Biochemist: The target is a DUF4926 domain-containing protein from Sandarakinorhabdus, possibly just one domain of it: MNIAHFSARHRATPAELDSVRLRVDVVADGITIPAGAEGVVVAVYGDGKACEVEFIAPVHAVVTVELSQIA

The starting binder is an antibody Fv: VH: EVQLQQSGAEIVRSGASVKLSCAASGFTFTSYSMHWVKQRPEQGLEWIGWIRIRSGSTAYAPKFQGKATMTADTSSNTAYLQLSRLTSEDTAVYFCNGVRRISVNDEENYWGQGTTLTVSS VL: DVLMTQTPLSLPVSLGDQASISCRSSQSLQTSNGISYLEWYLQKPGQSPKLLIYKASNRYSGVPDRFSGSGSGTDFTLKISRVEAEDLGVYYCFQTKQLPQTFGGGTKLEIK

Predicted starting complex, target first:
Amino acid sequence: MNIAHFSARHRATPAELDSVRLRVDVVADGITIPAGAEGVVVAVYGDGKACEVEFIAPVHAVVTVELSQIA
Amino acid sequence: EVQLQQSGAEIVRSGASVKLSCAASGFTFTSYSMHWVKQRPEQGLEWIGWIRIRSGSTAYAPKFQGKATMTADTSSNTAYLQLSRLTSEDTAVYFCNGVRRISVNDEENYWGQGTTLTVSS
Amino acid sequence: DVLMTQTPLSLPVSLGDQASISCRSSQSLQTSNGISYLEWYLQKPGQSPKLLIYKASNRYSGVPDRFSGSGSGTDFTLKISRVEAEDLGVYYCFQTKQLPQTFGGGTKLEIK
Repeated sequence: MNIAHFSARHRATPAELDSVRLRVDVVADGITIPAGAEGVVVAVYGDGKACEVEFIAPVHAVVTVELSQIA
Repeated sequence: EVQLQQSGAEIVRSGASVKLSCAASGFTFTSYSMHWVKQRPEQGLEWIGWIRIRSGSTAYAPKFQGKATMTADTSSNTAYLQLSRLTSEDTAVYFCNGVRRISVNDEENYWGQGTTLTVSS
Repeated sequence: DVLMTQTPLSLPVSLGDQASISCRSSQSLQTSNGISYLEWYLQKPGQSPKLLIYKASNRYSGVPDRFSGSGSGTDFTLKISRVEAEDLGVYYCFQTKQLPQTFGGGTKLEIK
């Protein structure tokens, strides 16, 4: 069966300036940013396995997240 | 050239609704968040909320929850602010403000020219 | 809500003077990584606001270097080293640290 079909279903590494959503809660400045929160990728680490994401709600923060933590 | 063109001045009766528009040109509309700002002469500037154009996600200041509804139409590159149950306190100039990050260190911040709304009794 | 208090309300100056405008927030605008989410805007008569400073001290593109922002946490200052006629208008501070985002009350910079 088509291997390309399975590849299309895997999460791709986001690019800088992509919008992403949290799959899990993260804590920034003592405040929980909940799963489902939308953020913007501001940097991608060279191995492609983590990125920095800017959230503006409920608090404005830049958070390092792994790909498993975003959708 | 980047431009945010807002709809013209409105005079509307108390109790009615109005829908103000902010048309974008010269950039990729879906990469922006559109903020709306209210200005009354005696009370300065108030942030109404923002809409993330690509997703349609919104946030409103509590004062405007239930008063304001922000939407966007990506086919026409136009953001809208609807204000309901108008009172004299809604008489103001309304600005749209488009904001996006363009790199780690840089962002774009553009403003429309403002729309004057007058609510008559 | 984060209350933003600006002083003075009106600041009369002569051209060429240094001007200093204060903004205080009722809560810290600073993150754990040291960034303060405080902006300064200028609104000239009949115009929309224009961004001058973001993250407390970074000048926006095209803003002259006579404008400088300083401060962190809850106390912020905008300075204009030599006021020019084009600098006249109302200055607003604005916090983006948390919702709702809120403006200060404004400071009118005007000629003596």

How does it sit on the target?

Structural biologist: The structures and binding effects here all come from computation, so they are plausible estimates rather than measurements. H: and L: mark the binder's heavy and light chains, each numbered sequentially, and unprefixed residues belong to the target.

In CDR-H2, H:Arg52 forms a salt bridge with Glu38, which also hydrogen-bonds to H:Ser55 and H:Ser57. In CDR-H3, H:Arg101 pairs with Glu54 and lies against Leu17 and Val42. The light chain meets the target's loops. L:Lys97 pairs with Asp29, the backbones of L:Thr96 and L:Lys97 hydrogen-bond to His60, L:Tyr37 rests against that histidine, and L:Leu99 touches Ala57.

Biochemist: The first mutant is H:R54H, in CDR-H2, where the arginine only grazes Ser19. Should this replacement be avoided?

Structural biologist: Not necessarily; it's predicted to be neutral. The histidine lies against Glu38 and hydrogen-bonds to it, while H:Arg52 gains a bond to that glutamate's backbone. Glu38 already has polar partners, so perhaps more add little. The starting design remains the reference, meaning the best so far, on which each mutant is built.

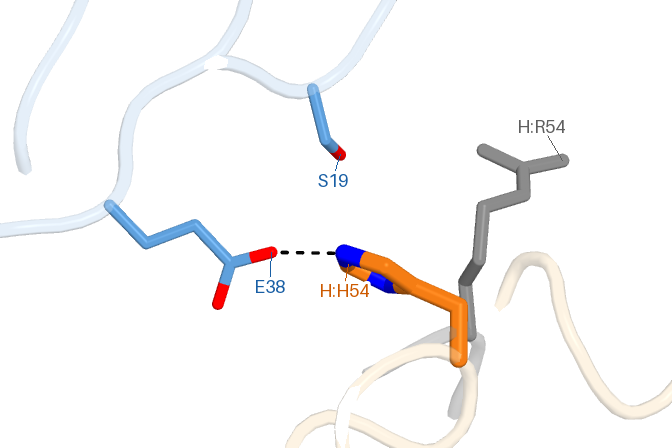
H:R54H beside Ser19 and Glu38, with the old side chain gray, the new one orange and target residues blue. Dashes in these pictures mark polar contacts in a single prediction; the description keeps to bonds found in a majority of the models.

Biochemist: In L:S32R+L:Q101L, the CDR-L1 serine bonds to Asp29 through its backbone, and the CDR-L3 glutamine has no lasting target contact. Tell me if the pair compromises binding.

Structural biologist: It doesn't; it's predicted to strengthen it. Neither new side chain settles against the target in this model, and H:Arg101 loses touch with Leu17, so the contacts don't explain the gain. Both replacements enter the reference, though neither can be credited alone.

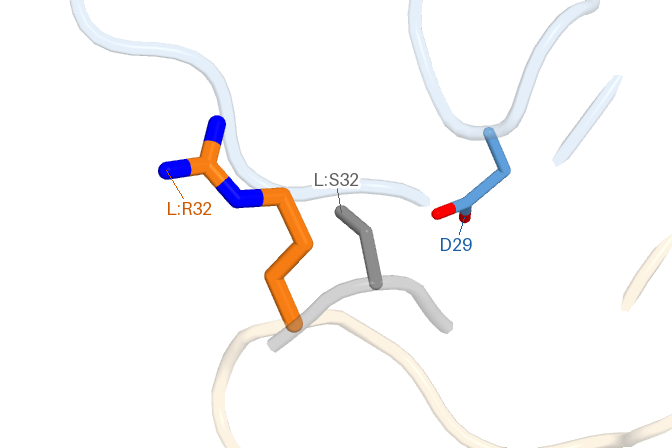
L:S32R, shown with the target's Asp29.

Biochemist: L:Gln98, in CDR-L3, rests on Val59. After L:Q98Y, how well does the antibody bind?

Structural biologist: Better than before, by the prediction, so this becomes the reference. The tyrosine keeps Val59 and also reaches Ile31, and an aromatic ring probably covers these aliphatic side chains better than a polar amide does. Elsewhere, H:Arg101 regains Leu17, L:Asn33 meets Val62 and L:Tyr37 hydrogen-bonds to Glu54, although L:Leu99 gives up Ala57 and a backbone bond with Pro58.

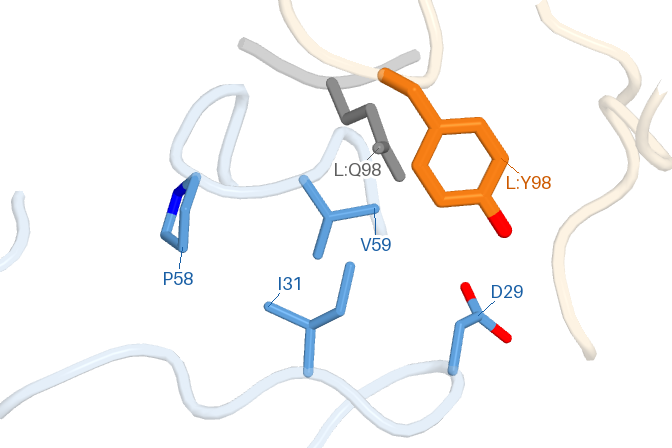
L:Q98Y among the target's Asp29, Ile31, Pro58 and Val59.

Biochemist: Next is L:T96I+L:K97V. Both old residues hydrogen-bond to His60, and the lysine also lies along Val59 and Asp29, pairing with the latter's charge. Should this combination be avoided?

Structural biologist: Yes, predicted binding drops sharply. The antibody can't be placed reliably, so there are no new contacts to interpret. Valine cannot form the salt bridge, and isoleucine lacks threonine's hydroxyl, but their effects can't be separated here. The reference stays.

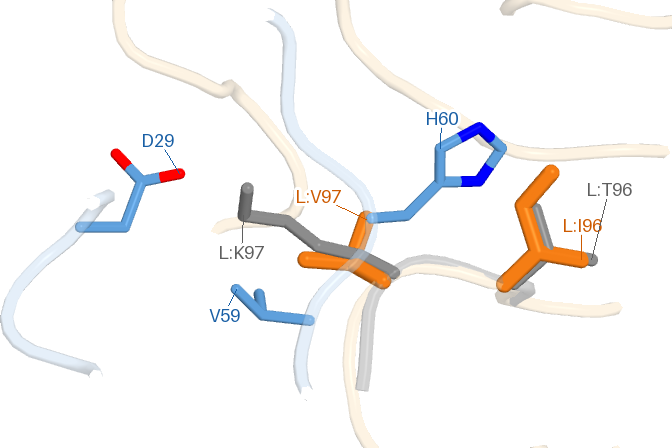
L:T96I+L:K97V overlaid on the reference pose, with Asp29, Val59 and His60.

Biochemist: Consider H:S31D+H:S33T+H:R54H. In CDR-H1, H:Ser31 has no regular target partner and H:Ser33 just brushes Ile56, while H:Arg54 still grazes Ser19. Tell me if these compromise binding.

Structural biologist: They don't; modelled binding improves, and all three join the reference. H:His54 again leans on Glu38 and hydrogen-bonds to it. H:Asp31 finds no partner, and H:Thr33 only brushes Ile56. Meanwhile H:Val104 gains Leu17, and L:Tyr37 loses its bond to Glu54. Since H:R54H alone is neutral in the starting design, the gain may come from the CDR-H1 changes or from the combination.

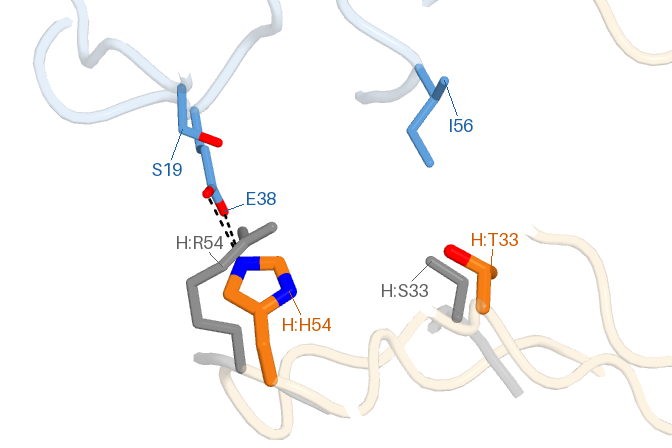
H:S33T+H:R54H with the target's Ser19, Glu38 and Ile56.

Biochemist: H:Val104, in CDR-H3, nestles against Glu16, Leu17 and Val42. How well does the antibody bind after H:V104F?

Structural biologist: It's expected to bind far less well, so valine stays. Phenylalanine retains only Val42, and H:Arg101 comes away from Val40. Both side chains are hydrophobic, which suggests a problem of shape: the ring is probably too large to sit where valine does.

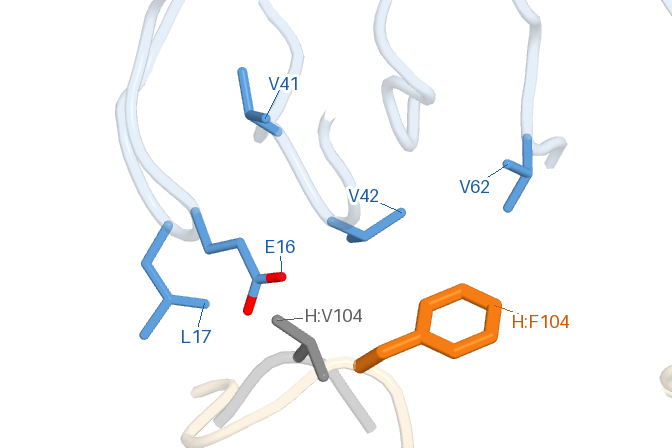
H:V104F with Glu16, Leu17, Val41, Val42 and Val62 of the target.

Biochemist: H:V104T+L:T31Q+L:R32G changes that valine too. L:Thr31 skims Asp29, His60 and Ala61, and in the current reference L:Arg32 hydrogen-bonds to Thr64. Should this set be avoided?

Structural biologist: Yes, computed binding drops, and the set is left behind. H:Thr104 hydrogen-bonds to the Val42 backbone, L:Gln31 touches Ala61 and bonds to the Val62 backbone, and the L:Gly32 backbone bonds to Asp29. Further contacts form at Glu38 and His60, but close packing is lost between H:His54 and Glu38, H:Arg101 and Val40, and L:Lys97 and Asp29. New hydrogen bonds may not repay lost packing, since polar groups must shed water to form them. No single replacement can be blamed.

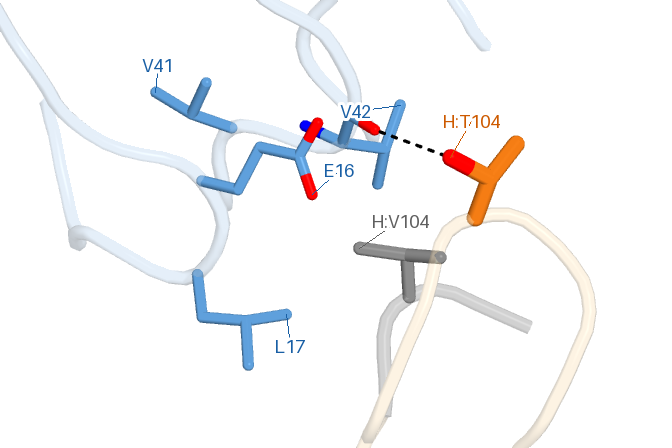
H:V104T with Glu16, Leu17, Val41 and Val42 of the target.

Biochemist: Now H:T33F+H:R52Y+L:T96S. H:Thr33 brushes Ile56, H:Arg52 lies on Ile56 while pairing with Glu38, and the L:Thr96 backbone bonds to His60. Tell me if this compromises binding.

Structural biologist: Yes, severely, according to the prediction, and no trustworthy arrangement of the complex emerges. Tyrosine can't supply the positive charge facing Glu38, and phenylalanine might crowd Ile56, though neither explanation is tested alone. The reference is unchanged.

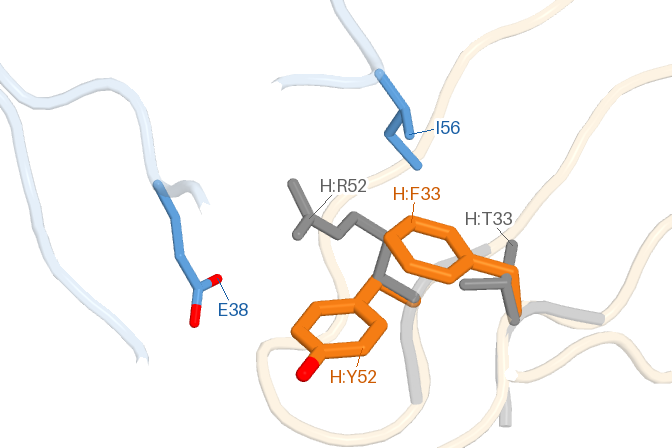
H:T33F+H:R52Y overlaid on the reference pose, with Glu38 and Ile56.

Biochemist: L:Tyr37 rests on His60, L:Lys97 engages Asp29, Val59 and His60, and L:Leu99 now lies against Pro58. After L:Y37V+L:K97R+L:L99F, how well does it bind?

Structural biologist: Far less well, the model suggests, so none is kept. The placement is too uncertain to assign contacts. Arginine preserves the charge, but that isn't enough in this combination. Its broader tip, the missing ring beside His60 or the added bulk near Pro58 could each contribute.

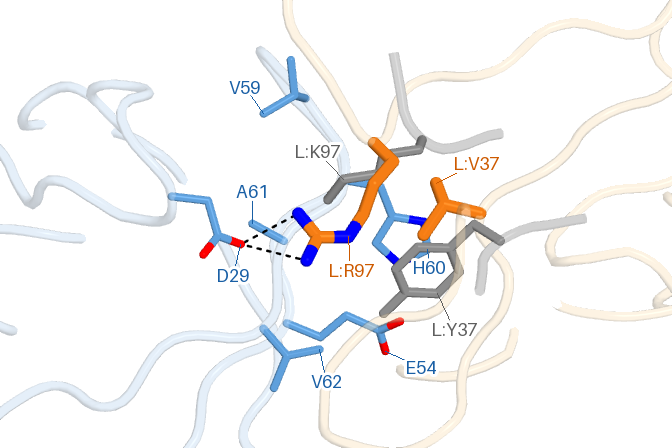
L:Y37V+L:K97R with Asp29, Glu54, Val59, His60, Ala61 and Val62.

Biochemist: L:R32H replaces only the arginine that bonds to Thr64. Should it be avoided?

Structural biologist: Not necessarily; predicted binding is about the same, and the reference keeps arginine. The histidine makes only glancing contact with Val62. L:Tyr37 recovers its bond to Glu54, while L:Lys97 slips off Val59. The Thr64 bond therefore looks dispensable, or at least easily offset.

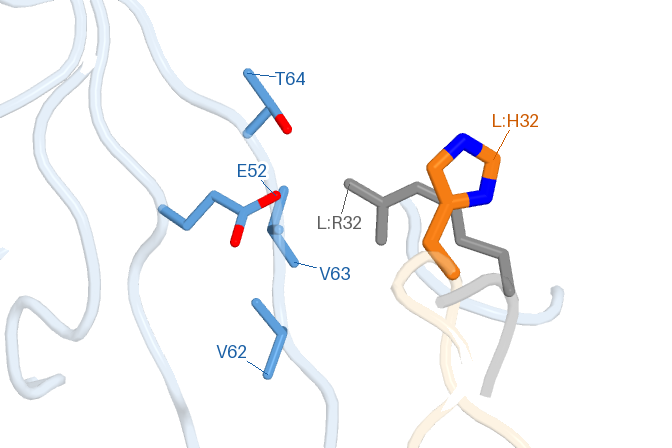
L:R32H with the target's Glu52, Val62, Val63 and Thr64.

Biochemist: Take H:W50G+H:R52P+L:Y98F. H:Trp50 covers Ile56 and Ala57, H:Arg52 holds Glu38 and Ile56, and L:Tyr98 covers Ile31 and Val59. Tell me if binding is compromised.

Structural biologist: Yes, the predicted loss is large, and the reference stands. The antibody shifts on the target. H:Gly50 makes no lasting contact, H:Pro52 meets Ala57, and L:Phe98 only skims Ile31 and Val59. H:His54 also loses Glu38, and H:Val104 loses Glu16. Stripping a large ring and a salt bridge from CDR-H2 plausibly unseats the binder, so the looser phenylalanine contact may reflect that shift rather than its missing hydroxyl.

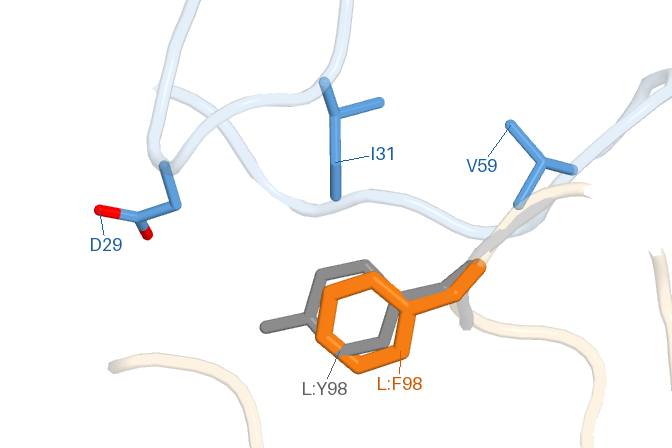
L:Y98F with Asp29, Ile31 and Val59, the reference binder overlaid on the mutant's pose.

Biochemist: L:K97F changes just the lysine that pairs with Asp29, lies along Val59 and bonds to the His60 backbone. How well does the antibody bind afterward?

Structural biologist: Much less well, by the prediction, with no dependable binding position. This isolates the lysine, which stays. A ring could offer Val59 a nonpolar surface, but it has neither a charge for Asp29 nor a side-chain hydrogen-bond donor, and those are probably what is missed.

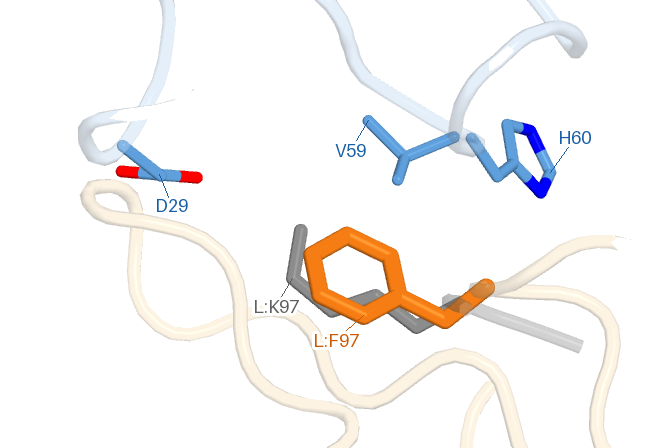
L:K97F with the target's Asp29, Val59 and His60.

Biochemist: H:Arg101 rests on Val40 and forms a salt bridge with Glu54, and L:Thr96 has its backbone bond to His60. Should H:R101E+L:T96I be avoided?

Structural biologist: Yes, expected binding falls steeply, and the pair is dropped. The model can't settle on a complex. A glutamate facing Glu54 would turn attraction into repulsion, which is a likely cause. However, L:T96I also appears in an earlier poor mutant and may do harm itself.

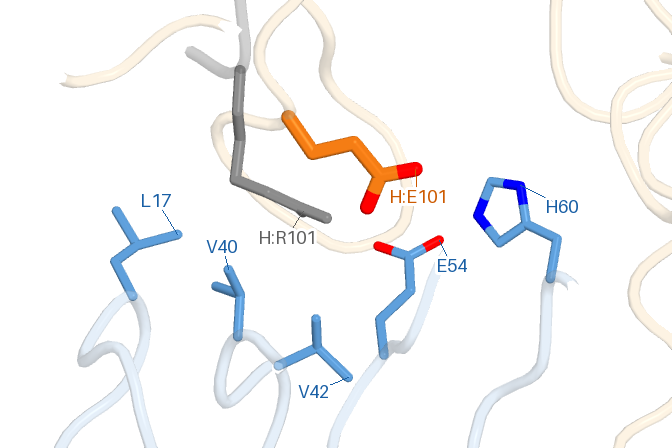
H:R101E with Leu17, Val40, Val42, Glu54 and His60 of the target.

Biochemist: L:K97L puts leucine in place of the lysine contacting Asp29, Val59 and His60. Tell me if that compromises binding.

Structural biologist: Yes, predicted binding is badly compromised, and the geometry is again unreliable. Leucine is aliphatic, like lysine's stem, and smaller than phenylalanine, so ring bulk alone is unlikely to explain the losses here. The charged tip seems important, and the reference retains it.

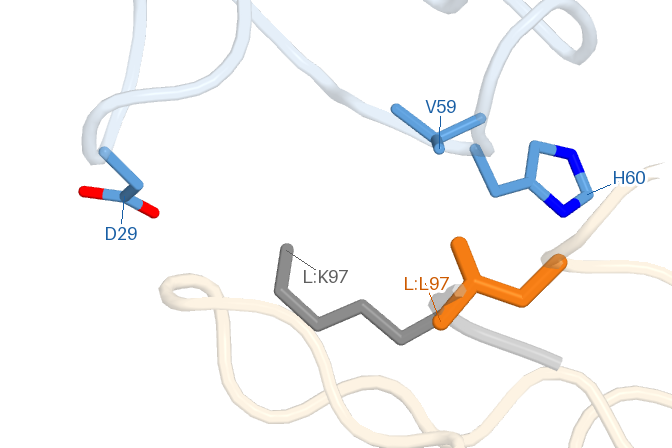
L:K97L with the target's Asp29, Val59 and His60.

Biochemist: L:R32S+L:K97F+L:Y98Q replaces the same lysine and restores starting residues where arginine bonds to Thr64 and tyrosine covers Ile31 and Val59. After that, how well does it bind?

Structural biologist: Far less well than the reference, as computed, so it isn't kept. L:Phe97 lies on Val59 and His60 and preserves the backbone bond, but the salt bridge is gone. L:Gln98 reaches only Val59, and L:Ser32 grazes Asp29. CDR-H2 gains contacts with Glu38, yet H:Trp50 leaves Ile56 and H:Val104 leaves Glu16 and Leu17. This fits the separate results favoring L:Lys97 and L:Tyr98.

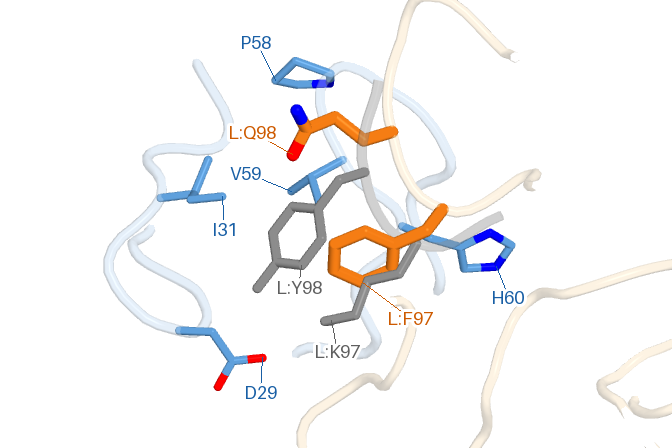
L:K97F+L:Y98Q with Asp29, Ile31, Pro58, Val59 and His60.

Biochemist: Which design comes out best overall?

Structural biologist: The one carrying H:S31D+H:S33T+H:R54H+L:S32R+L:Q98Y+L:Q101L. It is predicted to bind far better than the starting design, with moderate confidence in the modelled interface.

Its sequence is: VH: EVQLQQSGAEIVRSGASVKLSCAASGFTFTDYTMHWVKQRPEQGLEWIGWIRIHSGSTAYAPKFQGKATMTADTSSNTAYLQLSRLTSEDTAVYFCNGVRRISVNDEENYWGQGTTLTVSS VL: DVLMTQTPLSLPVSLGDQASISCRSSQSLQTRNGISYLEWYLQKPGQSPKLLIYKASNRYSGVPDRFSGSGSGTDFTLKISRVEAEDLGVYYCFQTKYLPLTFGGGTKLEIK

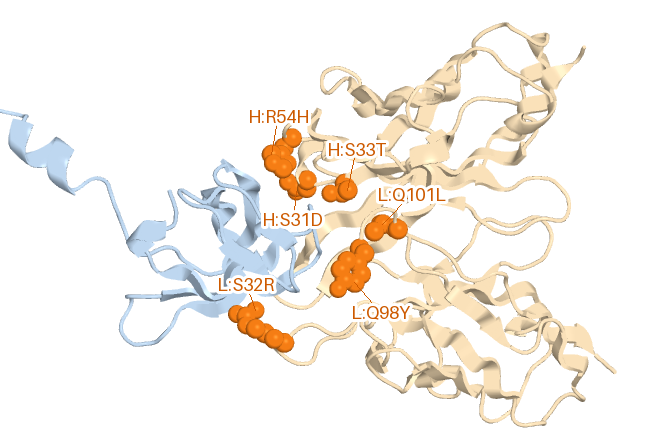
The whole final complex, with the target pale blue, the binder pale orange and side chains that differ from the start as orange spheres.

Biochemist: So what does this target want from a binder?

Structural biologist: The predictions favor positive charges facing its acidic residues, with well-fitted nonpolar packing alongside. The clearest cases, from single replacements, are L:Lys97 against Asp29, the aromatic L:Tyr98 over Ile31 and Val59, and the compact H:Val104 against Leu17 and Val42. Combined mutants suggest, less directly, keeping H:Arg52 at Glu38, H:Arg101 at Glu54, the rings of H:Trp50 on Ile56 and L:Tyr37 on His60, and L:Thr96 where CDR-L3 bonds to His60. L:Arg32 is more forgiving and can be histidine.

They disfavor a hydrophobic substitute for L:Lys97, a bulky ring in place of H:Val104, and combinations that remove or reverse the heavy chain's salt-bridging charges. Extra hydrogen bonds alone don't ensure better predicted binding, especially when packing is lost along the way.